# Nanobody variants against a thioesterase domain-containing protein

The target was a thioesterase domain-containing protein, represented by this sequence: MSVPGNLVSTITAPLRWGDMDAYGHANNTVYFRFFEEARIVWLADINIGMDGPTGPIIIKTSATFLKELKHPANLVITTFADKAGNTSLDTYHEIKDADSGQLYAEGYAKLVWFDHNTRSSCPLPDALRALATHA

The starting nanobody, numbered sequentially like the target, was: QGQLVESGGGLVQPGGSLRLSCADAGSGFELYRVGWYRQAPGKERELVARIAVSGYTTYADFVKGRFTISRDNAKSTLYLQMNSLKPEDTAMYYCAKSQPVLPGEDKTYWGQGTRVTVSA

Computed backbone of the complex, before any changes:
């Protein structure tokens, strides 16, 4: 089973002891923080910083939790880009165990490019559009 | 985890061309950034060109359109086409693959290098 889109980024990270909640598993919000960091690293890799006059905003996000994460674990988070429109694109994520390949979760976020001065959506940077519309 | 082997270096006259190859015997080549670096005697290792997982390419300023980086994920191989070579391009050329490791630093794997000498 795989998520749609073109692979655009891979990062690794340890699951930290402090990520566990009182039930002994990573809290559901922790997964979204991994997805967010993966997106930030991806954008930096293609020279898109978060300090400019335009940048991404998330208008929808979701996750499917397939297996509980428990410390200790080393994780691979992959990011995929799909369906670039004029101002938006879909991103998908997988979180897998770095050692076993066990799929822990799938993630989704719809990004919209936003102009902070005009407070409206604006066109995607060309680099993003090219990655999400590969044919 | 991953063994990178460069080839294609050699002696060439100014204005000449070489094509470097780097084969990855490891697994998961497509999941890595890959790139070429070089180190001349007495100098620090420096980036020549890099391809992100996404296919996005970055070239050092000194390349000025003379080199072209490419990757073939099906063959787990990275290439560098080097044209219009100059004596200052003389260096050991290294292949590298890397992934970001949170927090902060990339995990980088290096090849052994292939020597390029540009001289009359």
């Amino acid at each position: 089973m795989s998520v749609p889109g073109n692979l655009v980024s891979t990062i690794t990270a340890p699951l930290r002891w402090g990520d566990m909640d009182a039930y002994g598993h990573a809290n559901n919000t922790v997964y979204f923080r991994f997805f967010e960091e993966a997106r930030i690293v991806w954008l930096a890799d293609i020279n898109i910083g978060m300090d400019g006059p335009t940048g991404p905003i998330i208008i929808k996000t979701s996750a499917t939790f397939l297996k509980e994460l428990k410390h200790p674990a080393n994780l691979v988070i992959t990011t995929f880009a799909d369906k670039a429109g004029n101002t938006s694109l879909d991103t998908y994520h997988e979180i897998k165990d770095a050692d076993s390949g066990q799929l822990y979760a799938e993630g989704y976020a719809k990004l919209v490019w936003f102009d902070h001065n005009t407070r409206s959506s604006c066109p995607l940077p060309d680099a993003l559009r090219a990655l999400a519309t590969h044919a | 985890q991953g063994q990178l082997v460069e080839s294609g270096g050699g002696l060439v006259q100014p204005g000449g061309s070489l094509r470097l190859s780097c084969a990855d015997a490891g697994s998961g080549f497509e999941l890595y950034r890959v790139g070429w670096y070089r180190q001349a005697p007495g100098k620090e290792r420096e980036l020549v060109a890099r391809i992100a997982v996404s296919g996005y390419t970055t070239y050092a300023d000194f390349v000025k359109g003379r080199f072209t980086i490419s990757r073939d994920n099906a063959k787990s191989t990275l290439y560098l086409q080097m044209n219009s070579l100059k004596p200052e391009d003389t260096a050991m050329y290294y292949c590298a693959k890397s992934q970001p490791v949170l927090p902060g630093e990339d995990k980088t794997y290096w090849g052994q290098g292939t020597r390029v000498t540009v001289s009359a």

All structures were predicted, and the effect of each substitution was inferred from the modelled interface rather than measured.

## CDR2 and the target surface around I46

The first design carried Y56P in the binder's CDR2 and was expected to be a much weaker binder than the start. Y56 had rested against the target's helical residue I46 and hydrogen-bonded to N47 in the adjoining loop. With proline, the nanobody could not be placed reliably. Losing the aromatic ring may have been responsible, although proline's restricted backbone could also have distorted CDR2.

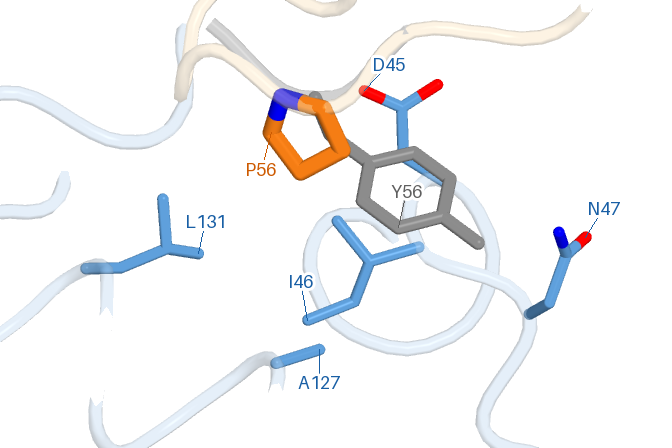
Y56P laid onto the earlier design's pose, with the old side chain in gray, the new one in orange and target residues D45, I46, N47, A127 and L131 in blue. Only one of the repeated predictions is pictured each time, with dashes for its possible hydrogen bonds; some don't hold up in repeat predictions, and the text doesn't count them.

Y56L, at the same position, also gave a far lower predicted affinity, and the start remained the running best. No dependable arrangement emerged to show what replaced the contacts with target I46 and N47. Leucine is hydrophobic and leaves the backbone flexible, so the result suggested that hydrophobicity alone was insufficient and that tyrosine's ring or hydroxyl mattered.

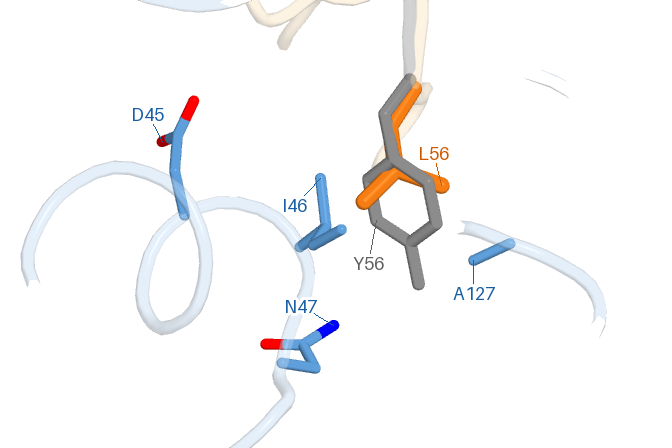
Y56L laid onto the earlier design's pose, beside target residues D45, I46, N47 and A127.

## CDR2 and CDR3 along the target strand

In CDR3, V101F was predicted to be very harmful. The binder's V101 had only grazed T12 on the target's N-terminal strand, yet the phenylalanine design had no well-defined binding mode. So slight an original contact did not explain the result, though a bulky ring may have been hard to accommodate in the loop.

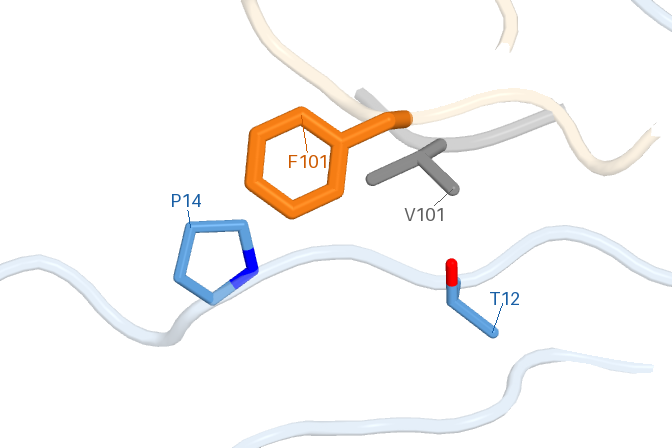
V101F with target residues T12 and P14.

The CDR2 substitution V53M underperformed the start by a wide margin in silico. Valine had fitted against L7, V8 and S9 of the same target strand, whereas the methionine design's position on the target was uncertain. Both side chains are nonpolar, which pointed to shape: a short, branched residue probably suited this spot better than a long, flexible one.

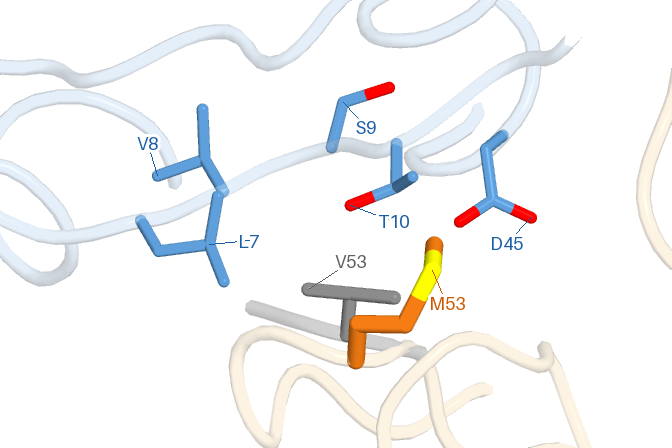
V53M with target residues L7, V8, S9, T10 and D45.

Predicted affinity was lower with L102H in CDR3. The leucine had lain against target I11, A13 and E37 while its backbone hydrogen-bonded to that of T12. The histidine design yielded no trustworthy complex, but a polar ring would plausibly be a poorer partner for the nonpolar side chains of I11 and A13.

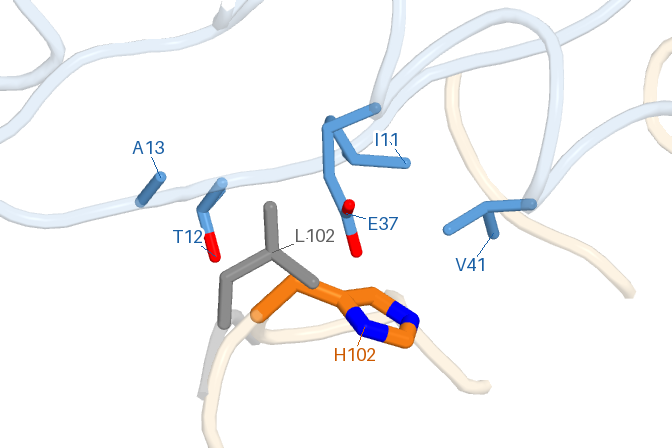
L102H with target residues I11, T12, A13, E37 and V41.

One position further along, P103Y was predicted to be very helpful, and this design became the running best. Proline had made only marginal contact with R16, in the target loop that follows the strand. Tyrosine lay against both P14 and R16. Aromatic faces pair well with proline rings and arginine side chains, so the added surface was a likely cause, perhaps aided by freeing the CDR3 backbone from proline.

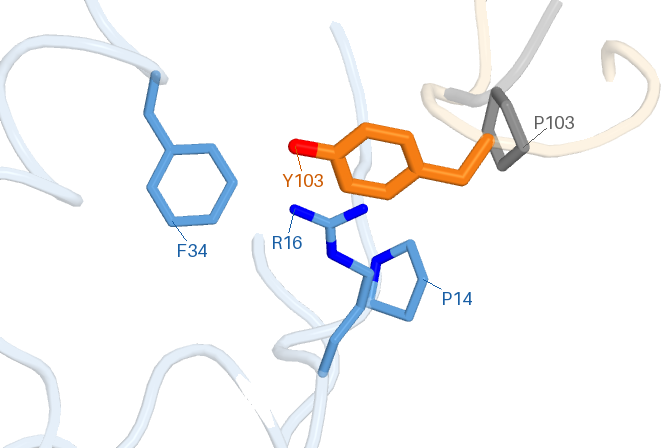
P103Y with target residues P14, R16 and F34.

Adding S54F to the P103Y design lowered predicted affinity sharply, and the substitution was not kept. The small CDR2 serine had sat against both V8 of the target strand and L131 of a target helix. The new design could not be positioned with any certainty. Although both neighbours are hydrophobic, there was probably too little room between them for a phenyl ring.

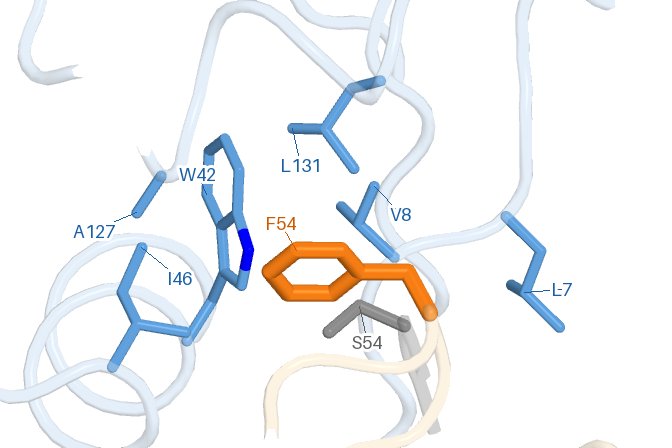
S54F with target residues L7, V8, W42, I46, A127 and L131.

The design with P100T in CDR3 outperformed the running best in silico and replaced it. Threonine preserved what proline had done, touching target I11 and V41 and hydrogen-bonding through the backbone to T12. The differences appeared in CDR1, where binder L31 now rested against target T10 and binder R33 against target D45. A less constrained CDR3 may have let the nanobody seat more closely, since the contacts at position 100 did not themselves explain the gain.

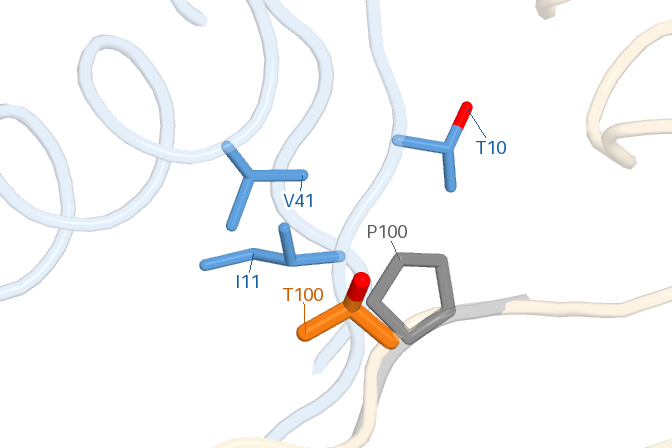
P100T with target residues T10, I11 and V41.

## Side chains across CDR1, CDR2 and CDR3

On the P100T/P103Y background, E30R in CDR1 left predicted affinity essentially unchanged and was not carried forward. Glutamate and arginine each merely brushed target L7, consistent with a peripheral position indifferent to the sign of its charge. Elsewhere, the hydrogen bond from binder Y56 to target N47 disappeared without evident cost.

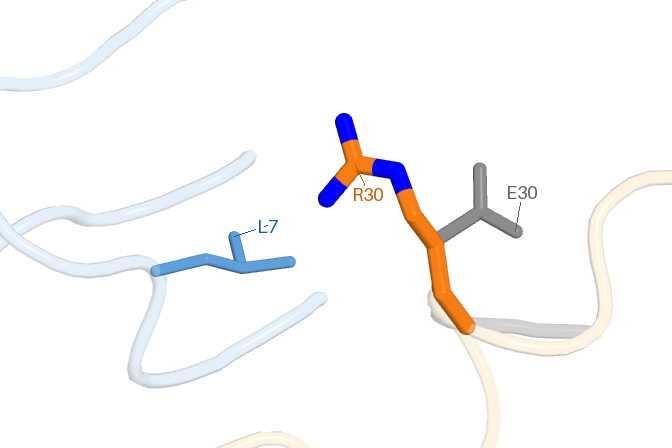
E30R with target residue L7.

Y56F was predicted to be harmless, though it did not displace the running best. Phenylalanine kept the contacts that tyrosine now made with target I46 and A127 but, lacking a hydroxyl, lost the hydrogen bond to N47. Taken with the proline and leucine designs, this suggested that the aromatic ring was the useful part of this CDR2 residue.

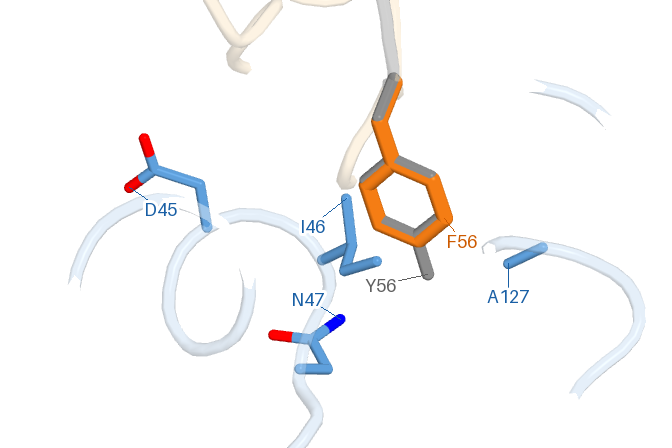
Y56F with target residues D45, I46, N47 and A127.

The D106T design performed about as well as the running best in silico and was set aside. Neither aspartate nor threonine at this CDR3 position touched the target consistently, so the negative charge appeared to contribute little to the interface.

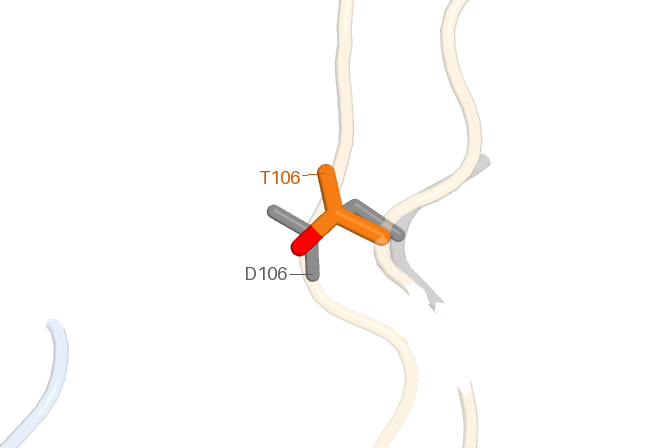
D106T, with no target residue close enough to be drawn.

Shortening a CDR1 side chain with L31A made no appreciable difference to predicted affinity, and leucine was retained. Alanine still touched target T10, although the backbone hydrogen bond to that residue was lost, as was a contact between binder A52 and target D45. Neither these interactions nor leucine's full length seemed essential on this background.

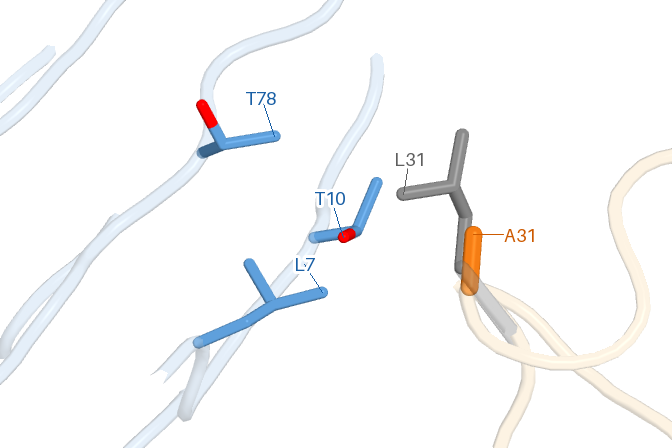
L31A with target residues L7, T10 and T78.

## CDR3 between the target strand and helix

With Y103W, the design was expected to bind about as strongly as the running best, which kept its tyrosine. Tryptophan maintained the contacts with target P14 and R16 and also reached F34 on the helix, while binder A52 lost contact with target D45. Either aromatic residue apparently served here, and reaching further brought no net advantage.

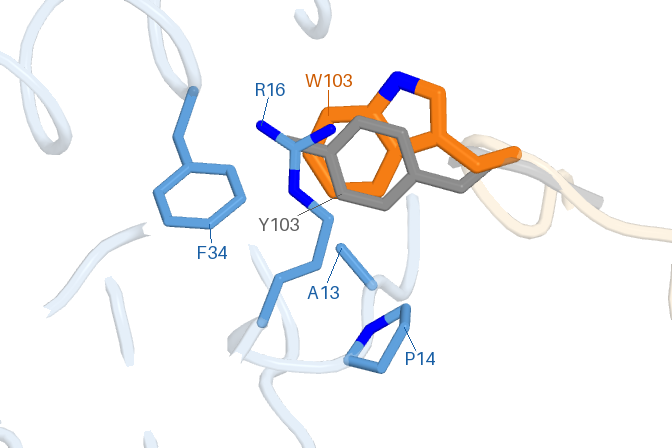
Y103W with target residues A13, P14, R16 and F34.

The neighbouring substitution L102P was predicted to be harmful and was discarded. In the running best, leucine touched target A13, F34 and E37 and shared a backbone hydrogen bond with T12. Proline, which has no amide hydrogen to donate, lost that bond and contacted I11 and E37.

The surrounding interface shifted as well. Binder T100 lost a backbone hydrogen bond to T12, and binder L31 and R33 lost their close fit against target T10 and D45, respectively. New contacts from binder Q99 to T10 and from binder Y103 to E37, the latter including a hydrogen bond, did not compensate. Together with L102H, this implied that the position needed both a suitable nonpolar side chain and a backbone able to pair with the strand.

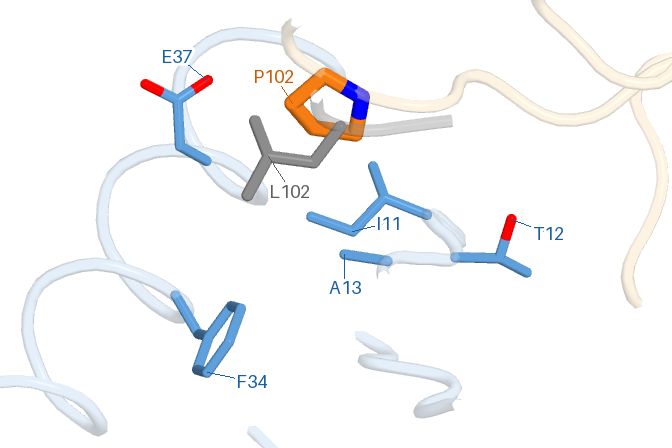
L102P with target residues I11, T12, A13, F34 and E37.

Predicted affinity was higher with Q99I, which joined P100T and P103Y in the running best. Glutamine had only skimmed target T10 and T12, whereas isoleucine settled against both. Threonine offers a methyl group as well as a hydroxyl, so a branched hydrocarbon probably matched this face of the strand better than a flexible amide. Isoleucine's preference for an extended backbone may also have helped.

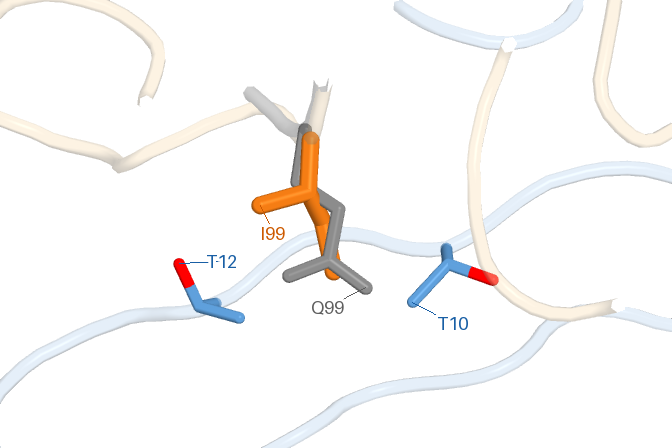
Q99I with target residues T10 and T12.

## CDR2 beside target I46 and A127

Introduced into Q99I/P100T/P103Y, Y56R gave a design expected to be a weaker binder, and it was not adopted. Tyrosine had contacted target I46 and A127, with no hydrogen bond to N47 on this background. Arginine stayed against I46 and hydrogen-bonded to the backbone of target D45, but lost A127. Binder R33 and A52 also lost their contacts with D45, including the R33 salt bridge. New CDR3 contacts, from V101 to target T12 and from Y103 to target E37, did not offset this. A charged, flexible side chain may have both covered the nonpolar patch less well and disturbed the arrangement around D45.

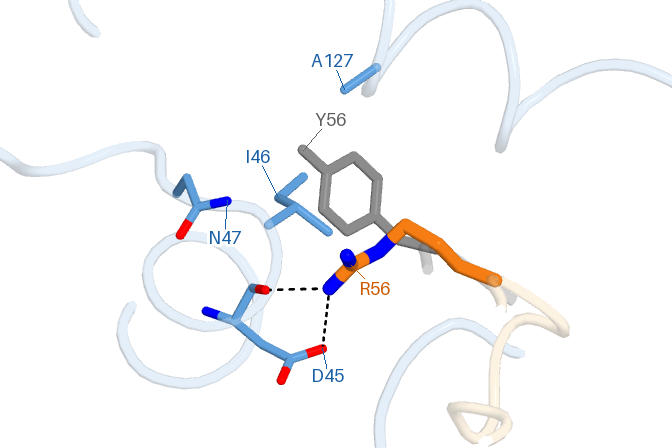
Y56R with target residues D45, I46, N47 and A127.

On the same background, Y56F was again neutral in silico, leaving the running best unchanged. Phenylalanine lay against target I46 and A127 just as tyrosine had, supporting the inference that the hydroxyl was dispensable.

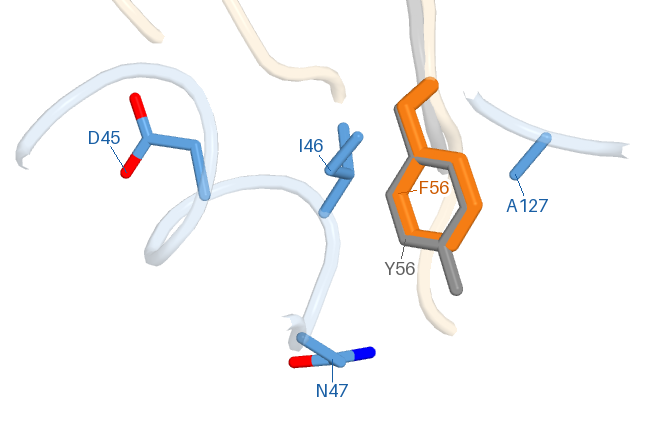
Y56F with target residues D45, I46, N47 and A127.

## The interface as a whole

The best design overall was Q99I/P100T/P103Y, which had a confidently modelled interface and was expected to be a much stronger binder than the start.

Its sequence was: QGQLVESGGGLVQPGGSLRLSCADAGSGFELYRVGWYRQAPGKERELVARIAVSGYTTYADFVKGRFTISRDNAKSTLYLQMNSLKPEDTAMYYCAKSITVLYGEDKTYWGQGTRVTVSA

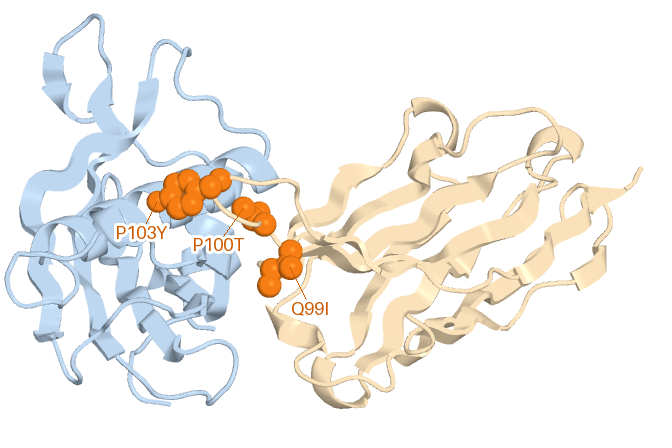
The whole final complex, with the target in pale blue, the binder in pale orange and the side chains that differ from the start as orange spheres.

The predictions favored a binder whose CDR3 ran along the target's N-terminal strand, with positions 100 and 102 hydrogen-bonded to the backbone of target T12. The preferred side chains were a branched hydrophobe at 99 against target T10 and T12, threonine over proline at 100, leucine at 102 between strand and helix, and tyrosine or tryptophan at 103 against target P14 and R16. In CDR2, they favored a compact valine at 53, a small residue at 54 and an aromatic ring at 56 over target I46 and A127. Binder R33 supplied a salt bridge to target D45, though it was never itself substituted, while positions 30, 31 and 106 tolerated the changes tried.

The predictions disfavored larger side chains at binder positions 53, 54 and 101, non-aromatic residues at 56, and histidine or proline at 102. Added hydrophobic surface appeared to help only where it fitted the target and left the backbone pairing intact.